# A minibinder for a clostridial beta-lactamase domain protein

Let's begin with a phenylalanine. It sits in a loop of our target, a beta-lactamase domain-containing protein from Clostridia, and our helical minibinder lies across it.

Here is the target: MIIETLRLGSYGANCYLVGSEKSKDIMIIDPGAESSKVKNIIQKKSYNPKFILLTHGHGDHIGGVKDLKKEYNIPVYIHKKDSNMLKDEKLNFTKMMFKNGVSLNADKFLEDGATITLDNMKFEVIHTPGHTPGGICLKHKDVVFTGDTLFKGSIGRTDLPGGSYDQIIKSIKEKLMTLDDNTVVYPGHEGKSTIKQERENNPFIK

And here is the starting binder: QLARALRRLPNLRQGAEHYHRNGEDVPEELLGRVRATVAEFREENPDPADAADVALIEETGRRVEAVIRAQ

The predicted pose of the binder on its target:
Amino acid sequence: MIIETLRLGSYGANCYLVGSEKSKDIMIIDPGAESSKVKNIIQKKSYNPKFILLTHGHGDHIGGVKDLKKEYNIPVYIHKKDSNMLKDEKLNFTKMMFKNGVSLNADKFLEDGATITLDNMKFEVIHTPGHTPGGICLKHKDVVFTGDTLFKGSIGRTDLPGGSYDQIIKSIKEKLMTLDDNTVVYPGHEGKSTIKQERENNPFIK
Amino acid sequence: QLARALRRLPNLRQGAEHYHRNGEDVPEELLGRVRATVAEFREENPDPADAADVALIEETGRRVEAVIRAQ
Repeated sequence: MIIETLRLGSYGANCYLVGSEKSKDIMIIDPGAESSKVKNIIQKKSYNPKFILLTHGHGDHIGGVKDLKKEYNIPVYIHKKDSNMLKDEKLNFTKMMFKNGVSLNADKFLEDGATITLDNMKFEVIHTPGHTPGGICLKHKDVVFTGDTLFKGSIGRTDLPGGSYDQIIKSIKEKLMTLDDNTVVYPGHEGKSTIKQERENNPFIK
Repeated sequence: QLARALRRLPNLRQGAEHYHRNGEDVPEELLGRVRATVAEFREENPDPADAADVALIEETGRRVEAVIRAQ
């Protein structure tokens, strides 16, 4: 399985290129900025981008979407509960983050328990509200992409519009802490960890 | 670096309040993380031009520590 990690933009959001070694088919998770860096890796590695998947609608995760969508003529996926945020440059904070705000429409809405197929790989969508109303995690075997729900030793902030601390804790405890110990956590910011490390050491979920 | 501090400190306050509302002891690690966040920000922003931001983060940290200790 391909997993390329790109730390992008002033906010240090992680973009992931995820896919099949055999076909070089990939999805682009959270291309938050610096679309030229994303395009350079895709070209160098001869990857075939198939779609863009957004873990949530905040501006530091969406800033490169328009350019990459146009470049590769690929669809954009997000959970329905973040679709209004994606459309509104004030709600997604891009008006404050970039010289020009970003407003865009998703092509497909993700739902809890849905399966996304990429080549012969199957990824499970897990709806994990709390950081945003439509925040999701994406799971395949022993890896989970957690966006801004779970970080190494921390959690996503919940004090922005649509956030809820009780929801994010419930999401993490009920949907992520039940995953296998060896599951590798790929967060929206900073470094990776494991479900075991977070279950044992994360002070927000004890 | 300001964005990171402003991401972490509100979470630490909300975490302490959550444990208190549930009748649970606040983990000591939360206080240590407040201090580490403030110290890291000060270290990364030594320029006198950043003094107002440093003062803001230091004051925010002191207020979060007060919430944690009041539990």

Every structure and outcome you will meet is computed, a plausible prediction that no experiment has checked. Each mutant is built on the current lead, the best design so far, and replaces it only by doing better.

## 1. L12I

The binder's Leu12, in helix 1, rests against that phenylalanine, the target's Phe204. Carrying L12I, the binder is predicted to be stronger, and this mutant becomes the current lead. Isoleucine touches the same ring. Its branching may fit better, but the contacts don't tell us.

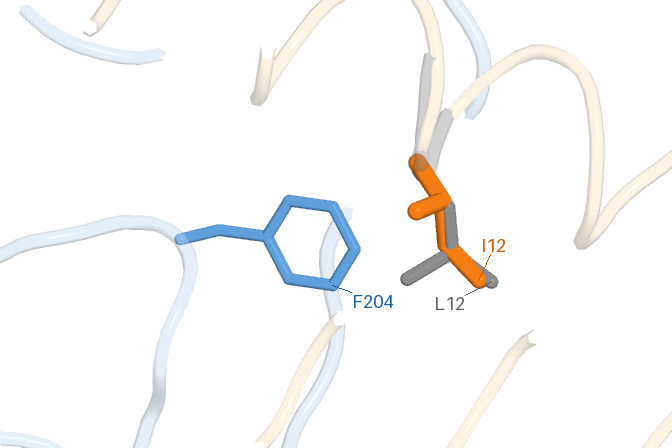
L12I beside the target's Phe204, with the old side chain gray, the new one orange and target residues blue. In every panel, a dashed line is a polar contact in that particular model; the text follows the consensus of the predictions, so the two can differ.

## 2. E29Y

In helix 2, Glu29 lies against the target's Pro203. If the binder takes on E29Y, its engagement will likely be severely impaired. No reliable bound arrangement emerges, so we can only guess that the ring is too bulky or that the negative charge is missed near the target's Lys206.

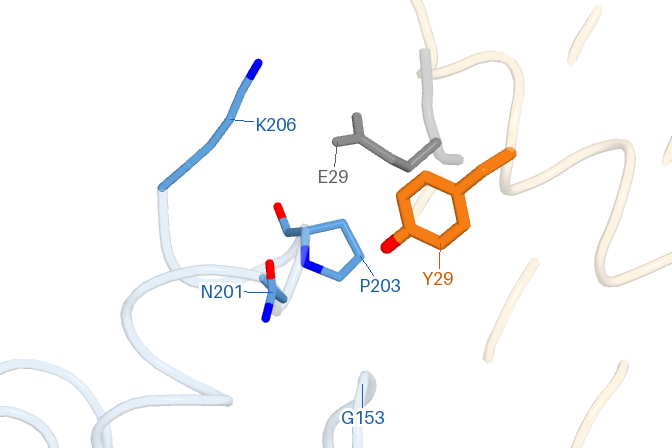
E29Y with the target's Gly153, Asn201, Pro203 and Lys206.

## 3. I12L/R21Y

Back in helix 1, Ile12 touches the target's Phe204, and Arg21 forms a salt bridge with its Asp166. As I read the prediction, I12L/R21Y is a large loss for binding. Leucine still meets the ring, while tyrosine finds no lasting partner. Undoing our earlier gain and removing a charge pair may both contribute.

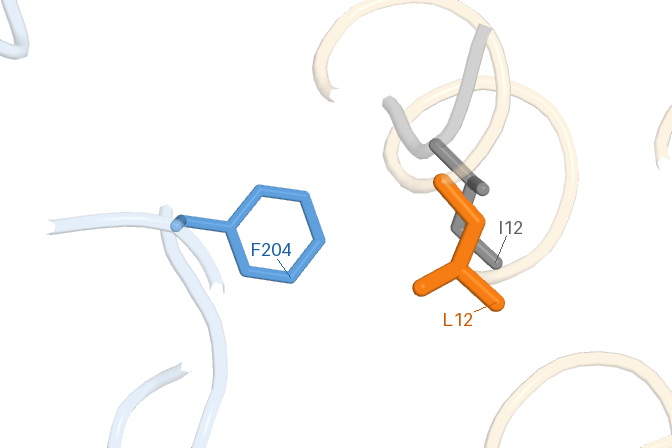
The I12L substitution beside the target's Phe204.

## 4. R21E

Now Arg21, the partner of the target's Asp166, changes alone. With R21E, the binder is expected to hold the target more loosely. Glutamate makes no stable contact, and hydrogen bonds from the binder's His18 to Asp166 and Tyr19 to the Lys206 backbone disappear. Placing an acid near an acid probably costs us.

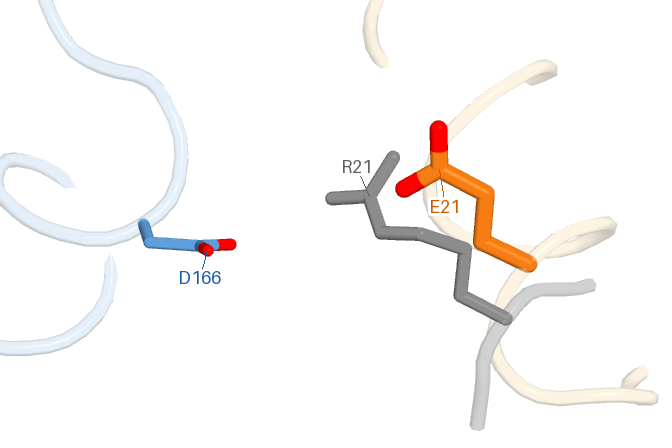
R21E with the target's Asp166.

## 5. R33Q

Arg33, in helix 2, hydrogen-bonds to the backbone of the target's Gly153 and leans on that residue and Pro203. Set against the current lead, R33Q is predicted to be better, so we keep it.

Glutamine retains just the hydrogen bond, which perhaps suits a shorter, neutral side chain. Elsewhere, the binder's Pro27 meets the target's Lys206, Asn11 leaves Phe204, and His18 and Arg21 lose their bonds to Asp166. That salt bridge, then, appears dispensable.

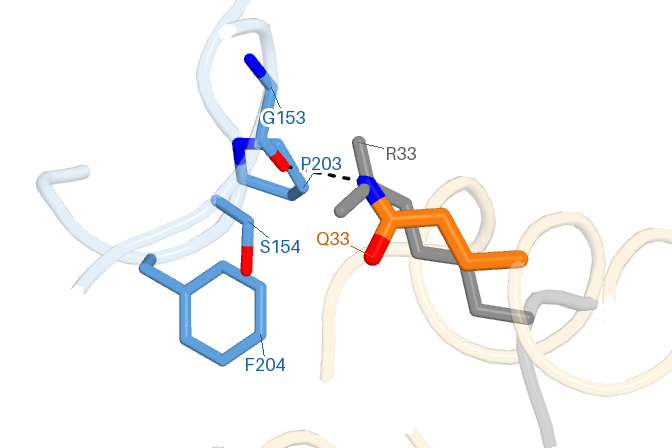
R33Q with the target's Gly153, Ser154, Pro203 and Phe204.

## 6. I12Y

We return to Ile12 and its contact with the target's Phe204. Carrying I12Y, the binder is probably weaker. Tyrosine reaches the ring, as Asn11 does again, and the Arg21 salt bridge returns. But the binder's Leu30 comes away from the target's Pro203 and Phe204, suggesting that the larger residue crowds helix 2.

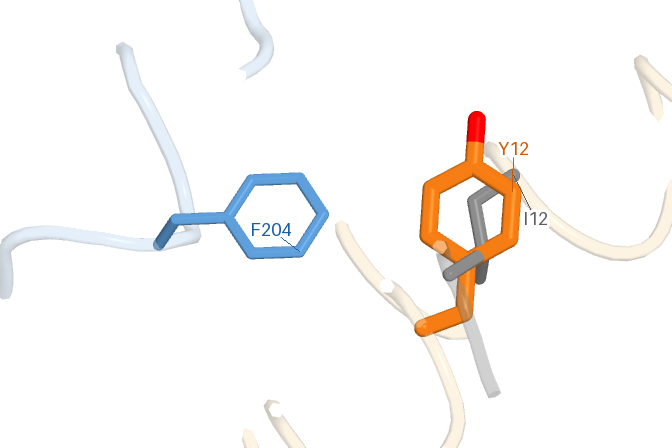
I12Y beside the target's Phe204.

## 7. H18F/Y19R

In helix 1, His18 sits against the target's Tyr165, while Tyr19 touches Lys206 and hydrogen-bonds to the backbone there and at Pro203. With H18F/Y19R, engagement will likely suffer badly.

Phenylalanine contacts Tyr165 and Asp166, and arginine keeps the backbone bonds, but neither position 19 nor the binder's Pro27 now rests on Lys206. A greasy ring beside an acid could be responsible, as could a positive charge beside lysine; we can't separate them.

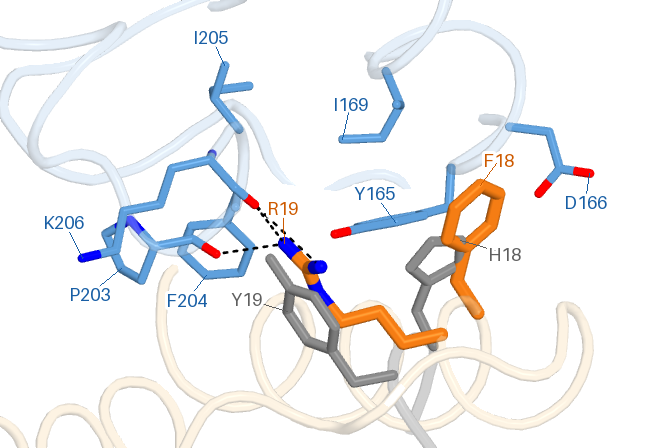
H18F/Y19R with target residues including Tyr165, Asp166, Pro203 and Lys206.

## 8. P10A

Pro10, in helix 1, has no consistent partner on the target. P10A is predicted to be a non-event for binding, and the current lead stands. Alanine just grazes the target's Arg157 and Asp159. Asn11 replaces Ile12 against Phe204 and some packing on Lys206 goes, with no apparent net effect.

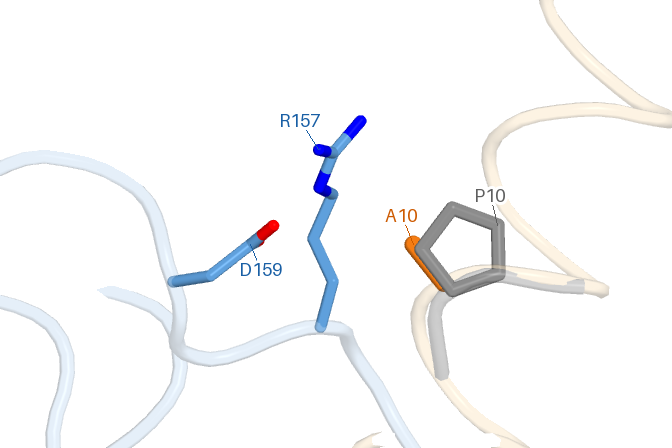
P10A with the target's Arg157 and Asp159.

## 9. Q1N

Gln1, at the binder's nonhelical tip, makes no regular contact. With Q1N, the binder is expected to bind much as before, so we leave it aside. Asparagine also stays clear of the target, which probably explains the indifference.

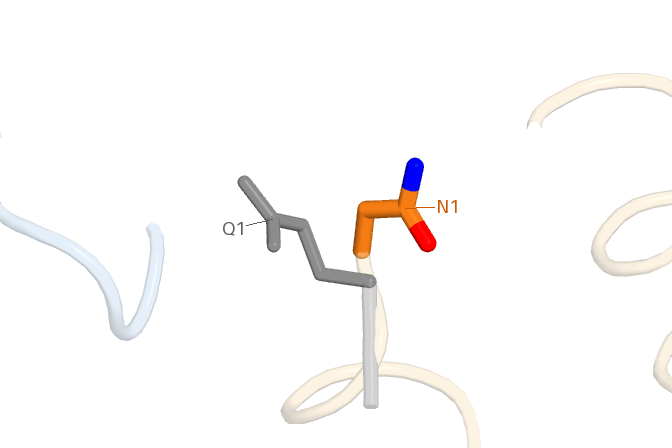
Q1N, with no target residue near enough to draw.

## 10. E65M

Glu65 lies in helix 3, without a target partner. Against the current lead, E65M is computed to be roughly equivalent and isn't kept. Methionine finds no partner either, so this charge seems to matter little to the interface.

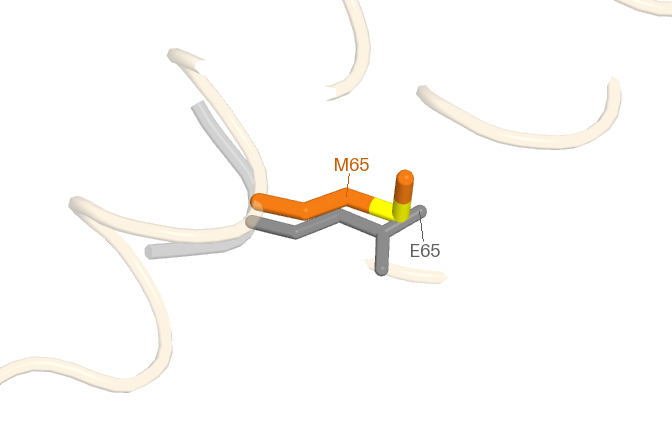
E65M, with no target residue close enough to show.

## 11. N11D

Asn11, in helix 1, hydrogen-bonds to the backbone of the target's Ile155 and lies against Arg157. Carrying N11D, the binder is predicted to be far weaker, and no trustworthy complex appears. Aspartate has nearly the same shape, so I suspect the cost of burying a charge, even with arginine nearby.

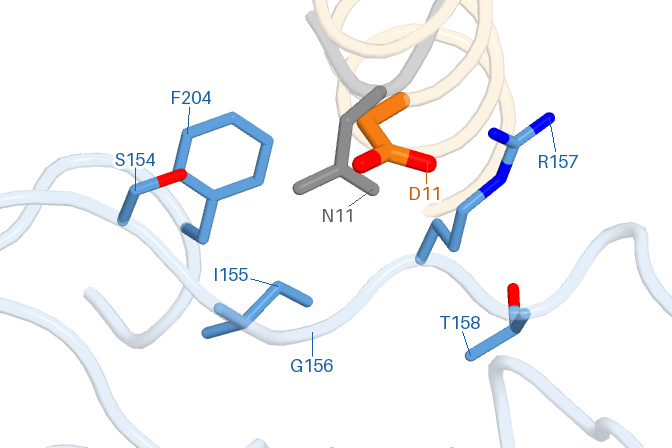
N11D with the target's Ser154 through Thr158 and Phe204.

## 12. Y19Q

Next comes Tyr19 alone, with its backbone bonds to the target's Pro203 and Lys206 and its packing on that lysine. If the binder takes on Y19Q, engagement will likely be greatly impaired. Its placement on the target becomes uncertain. Glutamine can hydrogen-bond, but may lack the reach and flat surface of tyrosine.

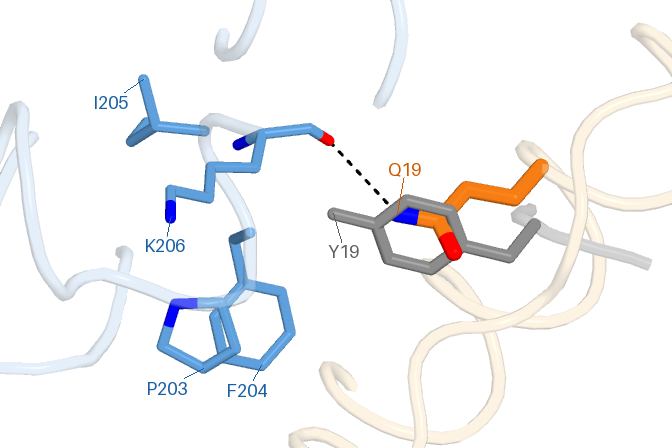
Y19Q with the target's Pro203, Phe204, Ile205 and Lys206.

## 13. R8A/I12L

In helix 1, Arg8 forms a salt bridge with the target's Glu190, and Ile12 contacts Phe204. I read R8A/I12L as a heavy predicted loss. Leucine keeps its contact, but alanine has none, and the binder's Arg7 also lets go of the target's His189 and Glu190. Losing that charged anchor plausibly hurts, though the return to leucine may share the blame.

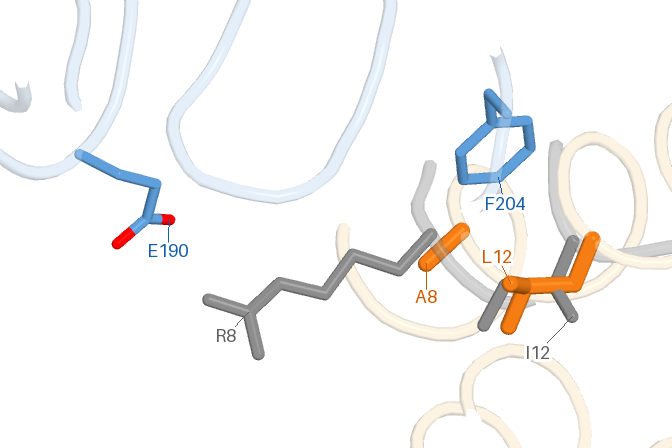
R8A/I12L with the target's Glu190 and Phe204.

## 14. A3P

Ala3, near the start of helix 1, touches the target's Tyr11. With A3P, the binder is expected to bind about as well, and we don't adopt it. That contact goes, as does Ile12's with Phe204. The Tyr11 contact seems minor, and a helix's first turn often tolerates proline.

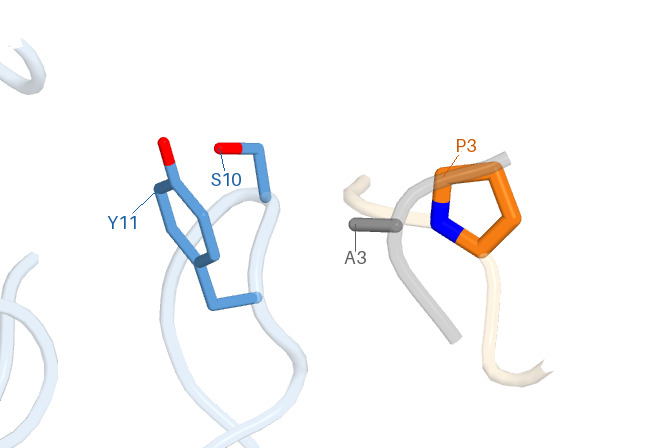
A3P with the target's Ser10 and Tyr11.

## 15. H18I

We revisit His18, resting on the target's Tyr165. Compared with the current lead, H18I is predicted to be much worse. Isoleucine still touches Tyr165, but the binder's Ile12 loses Phe204, Tyr19 its bond to Lys206, and Pro27 its packing there. Together with the phenylalanine mutant, this hints that a purely hydrophobic residue fits poorly near the target's Asp166.

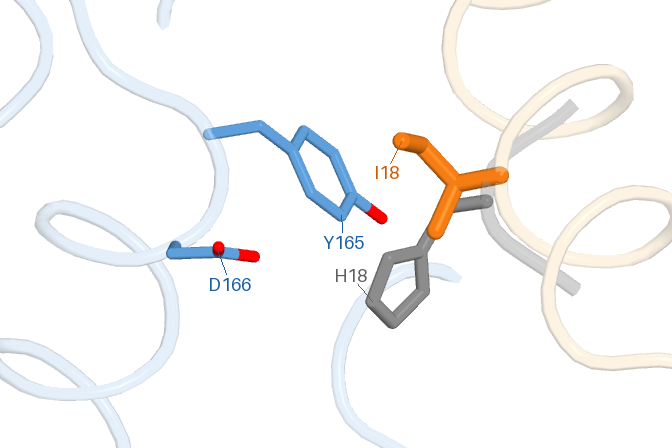
H18I with the target's Tyr165 and Asp166.

## 16. P10A/N11I

Here the partnerless Pro10 changes along with Asn11, which bonds to the target's Ile155 backbone and touches Arg157. Carrying P10A/N11I, the binder is predicted to be far stronger, and becomes the current lead.

Alanine again only brushes Arg157 and Asp159. Isoleucine, however, nestles among the target's Phe151, Ile155, Gly156, Arg157 and Phe204. The binder's Arg7 gains a hydrogen bond to His189 and Gln14 settles against Asp159, while Ile12 leaves Phe204 and Tyr19 and Pro27 lose contacts with Lys206.

Since P10A alone changed little, N11I probably deserves most of the credit. The pocket looks largely hydrophobic, which would also explain the result with aspartate.

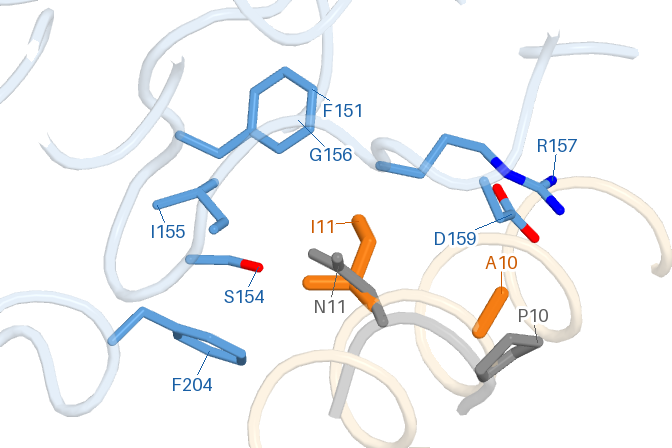
P10A/N11I with target residues including Phe151, Ile155, Arg157, Asp159 and Phe204.

## What the predictions favor

Our best design carries P10A/N11I/L12I/R33Q. It is predicted to bind far better than the start, with a confidently modelled interface.

Its sequence is: QLARALRRLAIIRQGAEHYHRNGEDVPEELLGQVRATVAEFREENPDPADAADVALIEETGRRVEAVIRAQ

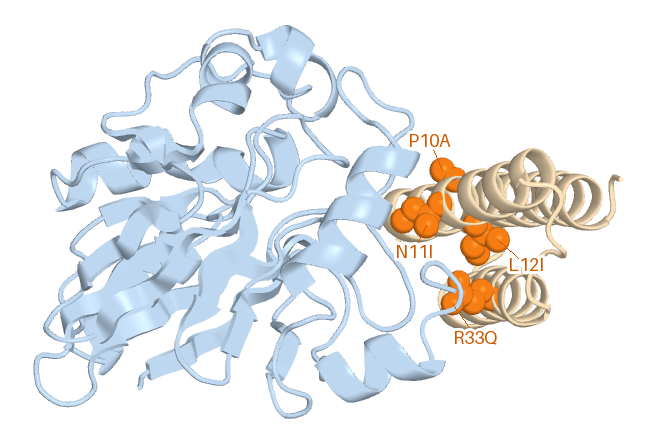
The final complex, with the target pale blue, the binder pale orange and the substituted side chains as orange spheres.

So what does this target want? Above all, the predictions favor a branched hydrophobic residue at binder position 11, in the pocket by the target's Phe151, Ile155 and Phe204. They prefer isoleucine at 12, although its own contact with Phe204 comes and goes, and glutamine at 33, facing the Gly153 backbone.

Around that core, they support keeping the binder's Arg7 and Arg8 by the target's Glu190, His18 on Tyr165, and Tyr19 bonded to the Pro203 backbone. Glu29 rests on Pro203 and, in the final model, pairs with Lys206. Gln14, against the target's Thr158, Asp159 and Tyr165, and Leu30, on Pro203 and Phe204, also contribute contacts but are untested.

The predictions discourage acids at binder positions 11 and 21, tyrosine at 12 or 29, a purely hydrophobic residue at 18, and giving up the ring at 19. Positions 1, 3, 10 and 65 appear indifferent to the substitutions tried.